The target is large ribosomal subunit protein uL22, from bacteria: MIVVKNNSVSKSARKVRQVSDLIRRKKVEEALRILRFNDKKEISIMLTKLLNSGLQIASDSEKYDLDNLIVETIEVNEGPTLKRIQPRAQGRAFRIRKRTSYVTVALKEA

The starting binder is a nanobody, numbered sequentially along its chain: DVQLVESGGGLVQPGGSLRLSCAASESLVRIHSMAWYRQGPGEQRELVAVILTRGYPLYADSVKGRFTISRDNAKNMVYLLMSNLRPEDTAVYYCNRVRRGPWGQGTQVTVSS

In silico complex, binder last:
Amino acid sequence: MIVVKNNSVSKSARKVRQVSDLIRRKKVEEALRILRFNDKKEISIMLTKLLNSGLQIASDSEKYDLDNLIVETIEVNEGPTLKRIQPRAQGRAFRIRKRTSYVTVALKEA
Amino acid sequence: DVQLVESGGGLVQPGGSLRLSCAASESLVRIHSMAWYRQGPGEQRELVAVILTRGYPLYADSVKGRFTISRDNAKNMVYLLMSNLRPEDTAVYYCNRVRRGPWGQGTQVTVSS
Repeated sequence: MIVVKNNSVSKSARKVRQVSDLIRRKKVEEALRILRFNDKKEISIMLTKLLNSGLQIASDSEKYDLDNLIVETIEVNEGPTLKRIQPRAQGRAFRIRKRTSYVTVALKEA
Repeated sequence: DVQLVESGGGLVQPGGSLRLSCAASESLVRIHSMAWYRQGPGEQRELVAVILTRGYPLYADSVKGRFTISRDNAKNMVYLLMSNLRPEDTAVYYCNRVRRGPWGQGTQVTVSS
């Protein structure tokens, strides 16, 4: 089993799950095809990079049939909410919040 | 037995291009993910590029944007188009399945001014 992580995802867990649910339990090559044509480009690119990292690990180990790797699990957990404050000439400062996510993908040979 | 014949190597100046070919015996290319590897002088063989059965490519970071792997399943062939070659690309290049079988003789690529 191969595990790859991205703990720096600048999207909410809810938005990431909308895409990750489409590829869970798919063969990796099919998952990559789904991501290529998905409307949510930023999340799809992030997940594609994560799957590529997993494929690279699998290829280097020489233990796996890459054509039979599946996306066994995708765990999407909430990361910290980043706060930014922008001062303004009039009125009070505005709070800018950015939700983040931790994404973990496990690949398994079927 | 599976046999792999690499060809297309040669001497090229920096910035040049080469197209490597891999002919496989049997239907090896049609039913497997295929890869190009390279081995420089005194180095271990390293993965350069992979192409999955339906044509999805993967590249080592060192060659991303410069090399293109492709396959022709009808001809049982795999190709590696190398562009913008650098001296550090000098190596013997091999093709194989990702779950490696026996190696061919490889094809020498030398990038030198």

All structures and outcomes here are computed predictions, and none has been checked by experiment.

Q: The binder's Val50, in CDR2, only grazes the target's Ser59 and Leu66. Does V50T improve complementarity at the interface?

A: No, predicted binding is about the same. Threonine keeps valine's shape and adds a hydrogen bond to target Ser59, which may only repay the cost of taking a hydroxyl out of water. The starting design remains the template, the best design so far, on which each variant is built.

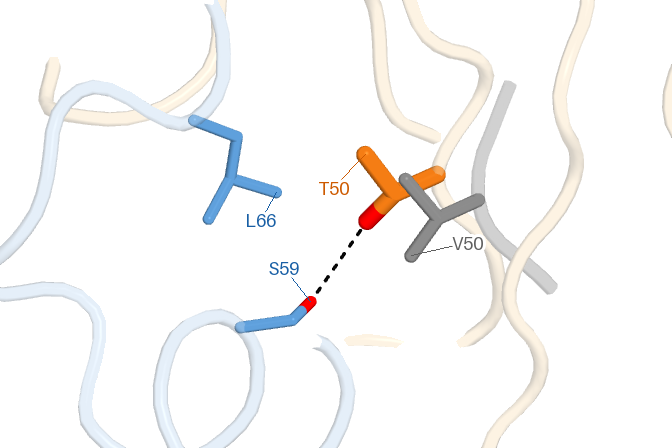
V50T beside target Ser59 and Leu66, with the old side chain in gray, the new one in orange and target residues in blue. Throughout, dashed lines are the polar contacts of just the one model drawn; the discussion ignores those that don't recur across predictions.

Q: The binder's Tyr59, also in CDR2, just brushes target Gln56. Can you tell whether Y59L improves or worsens binding?

A: It improves it in the model. Leucine makes the same marginal contact, so the contacts do not explain the gain. Y59L joins the template.

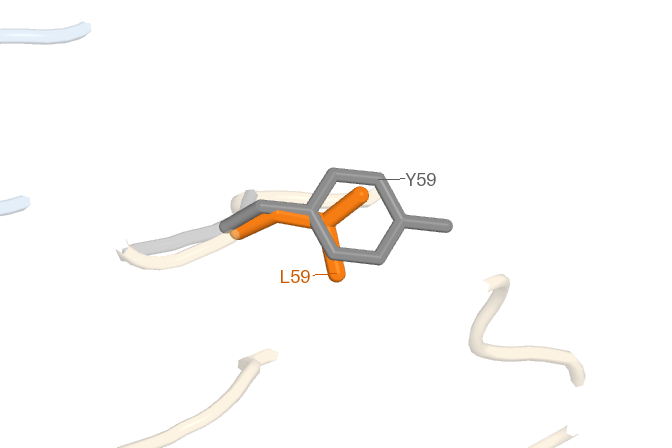
Y59L, with no target residue near enough to be drawn.

Q: Arg54, in CDR2, lies against target Glu29 and makes a backbone hydrogen bond to it. Suppose we introduce R54L. What happens to binding?

A: Predicted binding decreases sharply. Leucine keeps both contacts, though the binder's Leu52 comes away from target Leu66. The lost positive charge may matter beside the acidic Glu29 and its neighbor Glu30, with which Arg54 forms a salt bridge in the starting design.

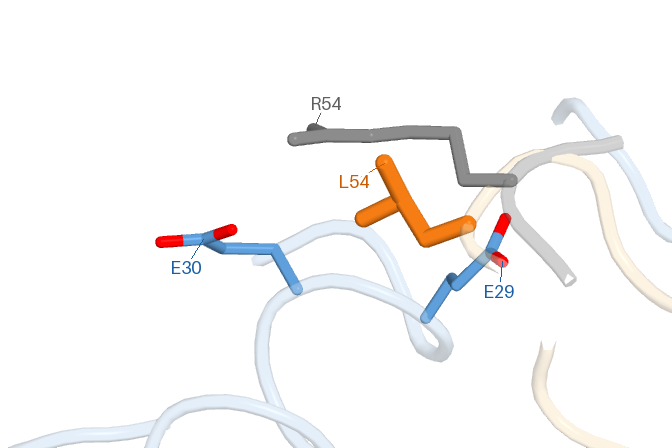
R54L beside target Glu29 and Glu30.

Q: Ser33 in CDR1 and Thr53 in CDR2 both hydrogen-bond to target Asp67, and Ser33 also rests on target Leu66. Arg100 in CDR3 skims target Glu62. Would S33R, T53V and R100K together hurt how this binder sticks?

A: Yes, they are predicted to hurt badly. The model cannot place this variant reliably. Crowding by arginine and the loss of two hydroxyls near Asp67 are plausible causes, but no single mutation can be blamed.

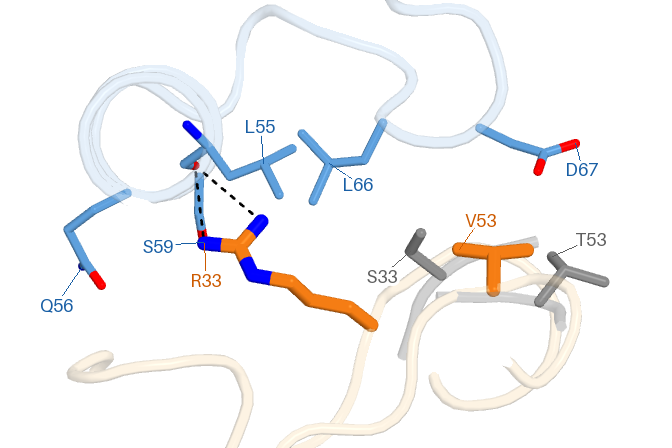
S33R and T53V with target Leu55, Gln56, Ser59, Leu66 and Asp67.

Q: The binder's Thr53 holds target Asp67 through both backbone and side-chain hydrogen bonds. Is binding worse or better with T53P?

A: Worse, by prediction. Proline has neither a backbone NH nor a hydroxyl and merely leans on Asp67, which probably accounts for the drop. The binder's His32 gains a hydrogen bond to Asp67, while its Leu52 loses contact with target Leu66. The template keeps Thr53.

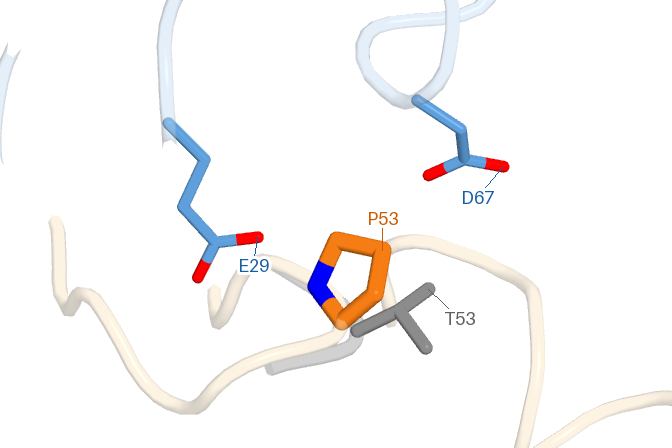
T53P beside target Glu29 and Asp67.

Q: The binder's Ser33 sits against target Leu66, with backbone and side-chain hydrogen bonds to Asp67. Does S33L improve complementarity?

A: No, predicted binding worsens greatly, and no trustworthy bound arrangement emerges. Leucine's side chain cannot hydrogen-bond and is probably too bulky and oily to sit beside the carboxylate of Asp67.

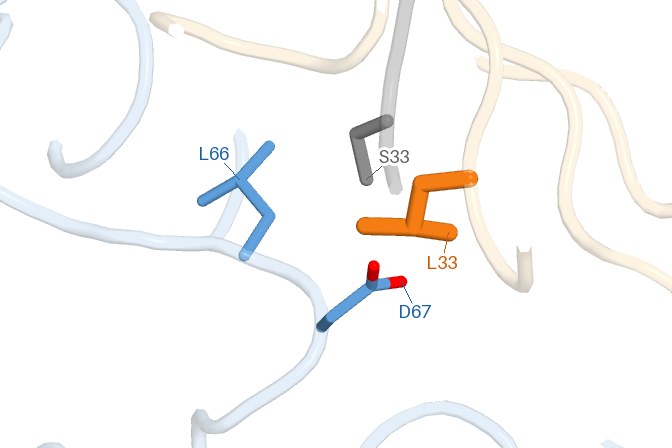
S33L beside target Leu66 and Asp67.

Q: Tyr56, in CDR2, lies across target Glu29, Leu32, Asn52 and Leu55, hydrogen-bonding to Asn52 and, through the backbone, to Glu29. Can you tell whether Y56W improves or worsens binding?

A: It is predicted to improve it. Tryptophan keeps both hydrogen bonds and trades the contact with Leu55 for one with target Thr48. Its larger ring probably covers this helical surface better while still offering a hydrogen-bond donor. Y56W is carried forward.

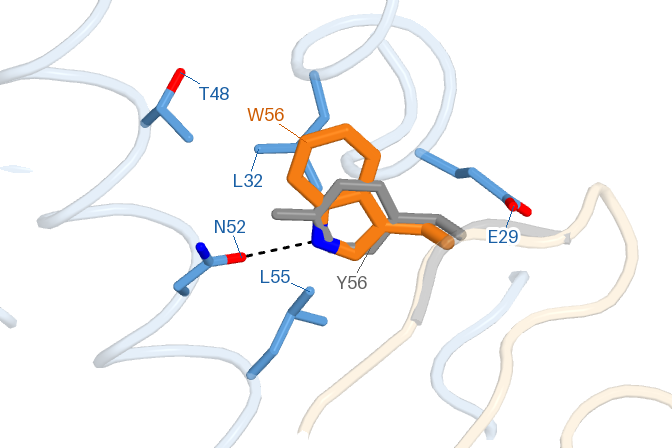
Y56W among target Glu29, Leu32, Thr48, Asn52 and Leu55.

Q: With Trp56 in the template, the binder's Thr53 still hydrogen-bonds to target Asp67. What happens if we introduce T53P now?

A: Computed binding again decreases. Proline only grazes target Glu29 and Asp67. The binder's His32 gains a hydrogen bond to Asp67 but loses its bond to target Asp65 and its packing against both aspartates. That exchange apparently cannot replace what threonine supplies.

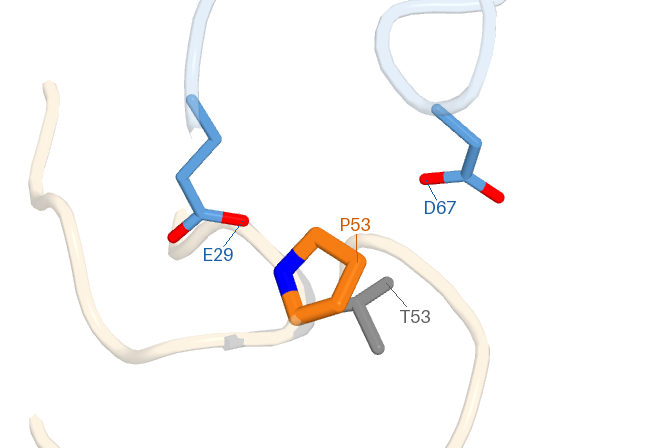
T53P with target Glu29 and Asp67.

Q: Return to the binder's Ser33, resting on target Leu66 and hydrogen-bonded to Asp67. Would S33T hurt how the binder sticks?

A: Yes, it is predicted to hurt. Threonine keeps serine's contacts, but the neighboring His32 loses its hold on target Asp65 and its packing against Asp67. The added methyl group may nudge CDR1 out of position in this template, which keeps Ser33.

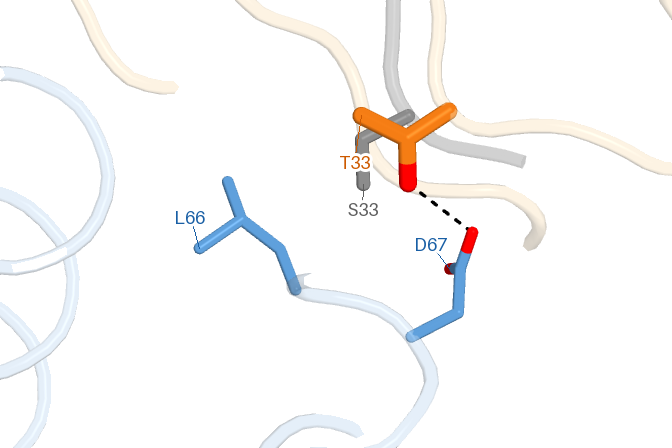
S33T beside target Leu66 and Asp67.

Q: Besides its contacts with target Glu29, the binder's Arg54 here forms a salt bridge with Glu30, though it lies near the like charge of the target's Arg33. Is binding worse or better with R54Y?

A: Far worse in the model. Tyrosine keeps the Glu29 contacts and lies against Arg33, and new hydrogen bonds link binder Thr53 to Glu29 and binder Leu59 to target Gln56. These seem not to offset the lost salt bridge and the loosening of CDR1 from target Asp65 and Leu66.

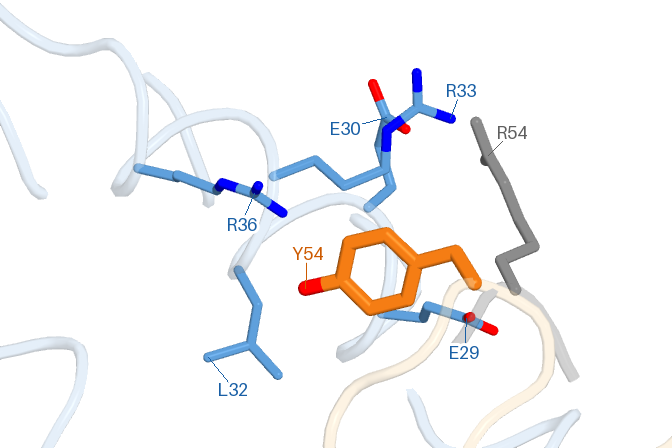
R54Y among target Glu29, Glu30, Leu32, Arg33 and Arg36.

Q: Consider a small polar residue in place of that same arginine, which engages target Glu29 and Glu30. Does R54N improve complementarity?

A: No, predicted binding worsens greatly, and the binder's placement is too uncertain to read contacts from. Asparagine is short and uncharged, which suggests that polarity alone cannot stand in for arginine.

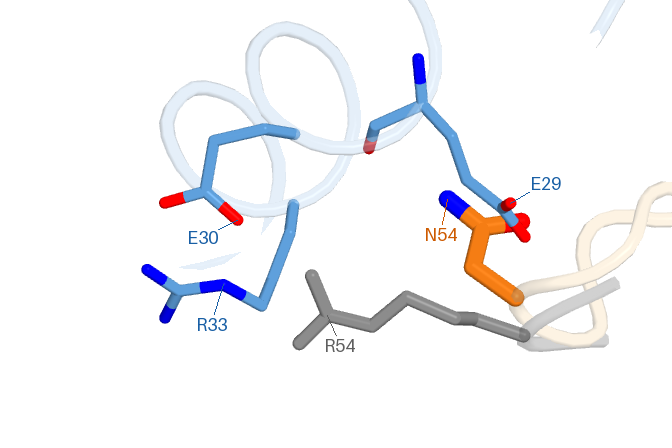
R54N laid onto the template's pose, with target Glu29, Glu30 and Arg33.

Q: The binder's Leu52, in CDR2, nestles against target Glu29 and Leu66. Can you tell whether L52V improves or worsens binding?

A: It is predicted to worsen it severely, with no dependable model of the complex. Valine is also hydrophobic, but it is shorter and branches nearer the backbone, so it may fail to bridge the target's helix at Glu29 and its loop at Leu66.

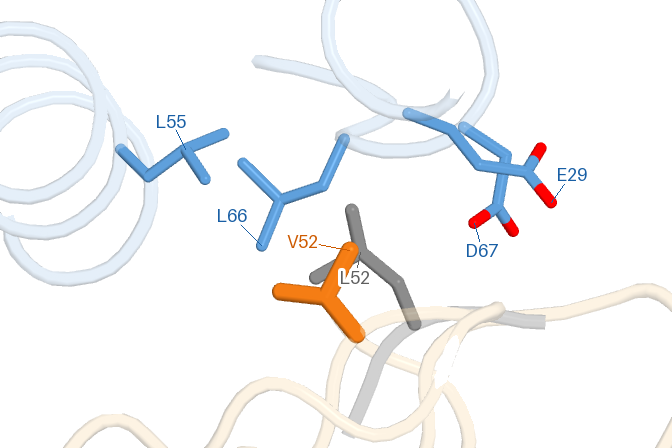
L52V among target Glu29, Leu55, Leu66 and Asp67.

Q: Arg99, in CDR3, runs along target Lys63, Tyr64 and Asp65 and forms a salt bridge with Glu109. Suppose we introduce R99L. What happens?

A: Predicted binding decreases steeply. Leucine still meets Tyr64 and Asp65 but loses Lys63 and the salt bridge, and CDR1 gives up contacts with target Asp65 and Leu66. Both arginine's length and its charge probably matter here.

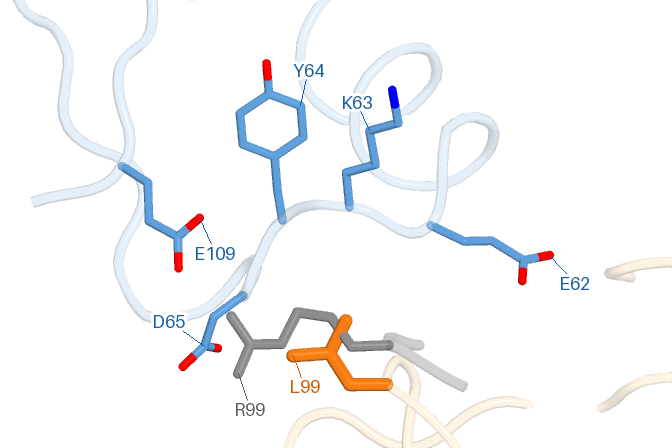
R99L with target Glu62, Lys63, Tyr64, Asp65 and Glu109.

Q: The binder's Ser33 and Thr53 grip target Asp67, while its Trp56 covers target Glu29, Leu32, Thr48 and Asn52. Would S33T, T53V and W56L together hurt binding?

A: Yes, they are expected to hurt a great deal. Thr33 keeps its bonds to Asp67, but Val53 has only a backbone hydrogen bond to Glu29, and Leu56 scarcely reaches the target. The binder's His32 also loses contacts. A weaker grip on Asp67 and the missing aromatic ring may both contribute, in unknown shares.

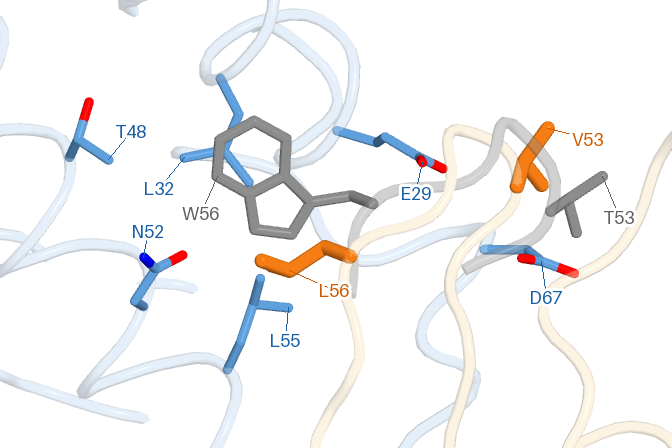
W56L and T53V with target Glu29, Leu32, Thr48, Asn52, Leu55 and Asp67.

Q: Val98, in CDR3, presses against target Leu66. Is binding worse or better with V98S?

A: Much worse, by prediction. Serine makes no lasting contact with the target, and binder His32 slips from target Asp65 and Asp67, although binder Thr53 gains a backbone hydrogen bond to target Glu29. A small polar side chain probably leaves the hydrophobic Leu66 poorly covered.

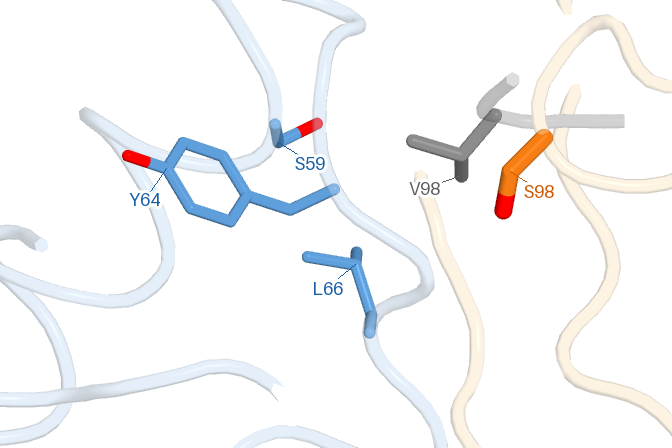
V98S with target Ser59, Tyr64 and Leu66.

Q: The template's Arg54 still lies on target Glu29 and pairs with Glu30. Does R54V improve complementarity?

A: No, modelled binding worsens greatly. Valine only skims the target's Glu29 and Arg33, and new hydrogen bonds from the binder's Thr53, Leu59 and Arg99 do not compensate. Leucine, tyrosine, asparagine and valine all lack a positive charge on a long side chain, which may be their shared weakness.

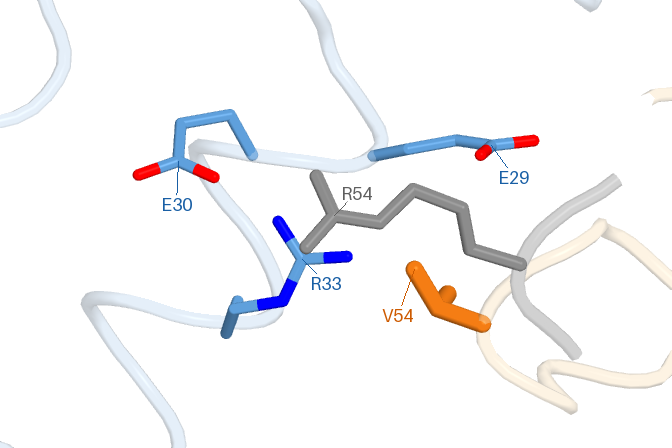
R54V beside target Glu29, Glu30 and Arg33.

Q: The binder's Ser33 and Thr53 hydrogen-bond to target Asp67, and its Val50 lightly touches target Ser59 and Leu66. Can you tell whether S33T, V50T and T53P together improve or worsen binding?

A: They improve it in the model, and all three enter the template. Thr33 keeps serine's contacts, Thr50 hydrogen-bonds to Ser59, and Pro53 brushes target Glu29 and Asp67. The binder's His32 trades its earlier contacts for a hydrogen bond to Asp67, its framework Leu47 meets target Glu62, and its Leu58 meets target Gln56.

Separately, S33T and T53P are predicted to hurt, and V50T looks neutral in the starting design, so the benefit appears to belong to the combination. Perhaps CDR1 and CDR2 settle together in a way that no single mutation allows, though the contacts do not establish this.

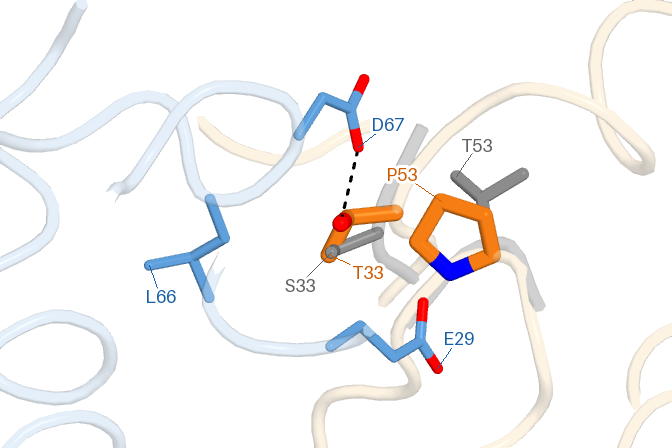
S33T and T53P with target Glu29, Leu66 and Asp67.

Q: Ile31, in CDR1, makes only glancing contact with target Asp67. What happens to binding if we introduce I31P?

A: Predicted binding stays roughly put. Proline is just as peripheral, which may be why it is tolerated. Binder Arg30 gains a salt bridge with Asp67, and binder Leu52 and Pro53 settle against target Leu66 and Asp67 respectively, yet these contacts bring no clear benefit. The template keeps Ile31.

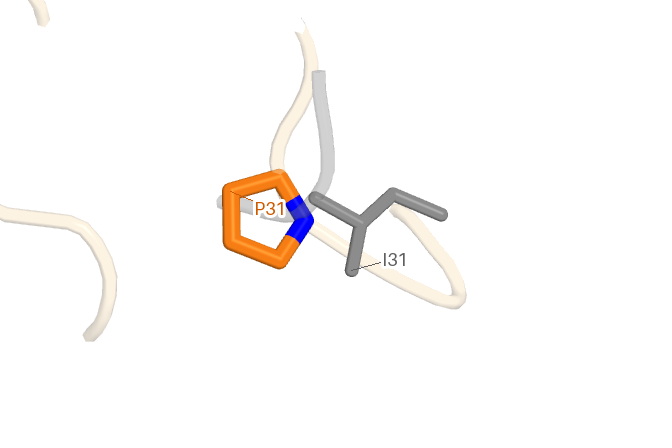
I31P, with no target residue near enough to be drawn.

The best design overall carries S33T, V50T, T53P, Y56W and Y59L, has a confidently modelled interface, and is predicted to bind far better than the start: DVQLVESGGGLVQPGGSLRLSCAASESLVRIHTMAWYRQGPGEQRELVATILPRGWPLLADSVKGRFTISRDNAKNMVYLLMSNLRPEDTAVYYCNRVRRGPWGQGTQVTVSS

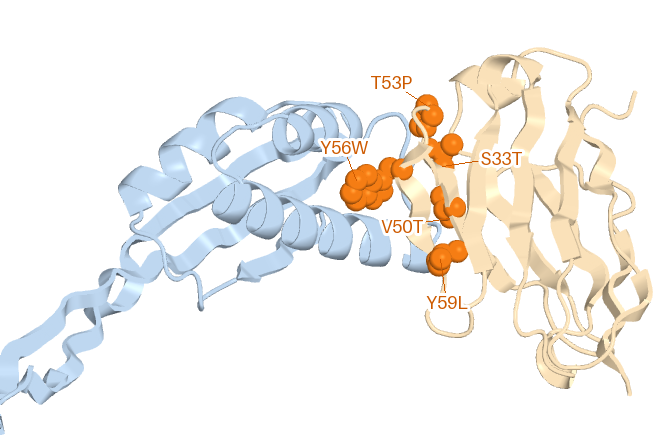
The final complex, with the target in pale blue, the binder in pale orange and the side chains that differ from the start as orange spheres.

What, then, does this target want from a binder? Against its helices, the predictions favor a large aromatic hydrogen-bond donor at binder position 56, with tryptophan ahead of tyrosine. They also favor arginine at 54, near target Glu29 and Glu30, although its salt bridge is absent from the final model, and the reach of leucine at 52. Leucine outperforms tyrosine at binder position 59, for reasons that remain unclear.

Along the target's loop from Glu62 to Asp67, the predictions favor a small hydroxyl-bearing residue at binder position 33 to hold Asp67, hydrophobic valine at 98, and arginine at 99 to reach target Glu109. The binder's Ser33 and Thr53 work well as a pair, and Thr33 and Pro53 come out ahead only when introduced together with Thr50.

The predictions argue against removing the charge at binder position 54 or 99, putting bulk at 33, shortening 52 or making 98 small and polar. They also caution that an added contact need not be a gain, and that a mutation that loses alone may still belong in a better combination.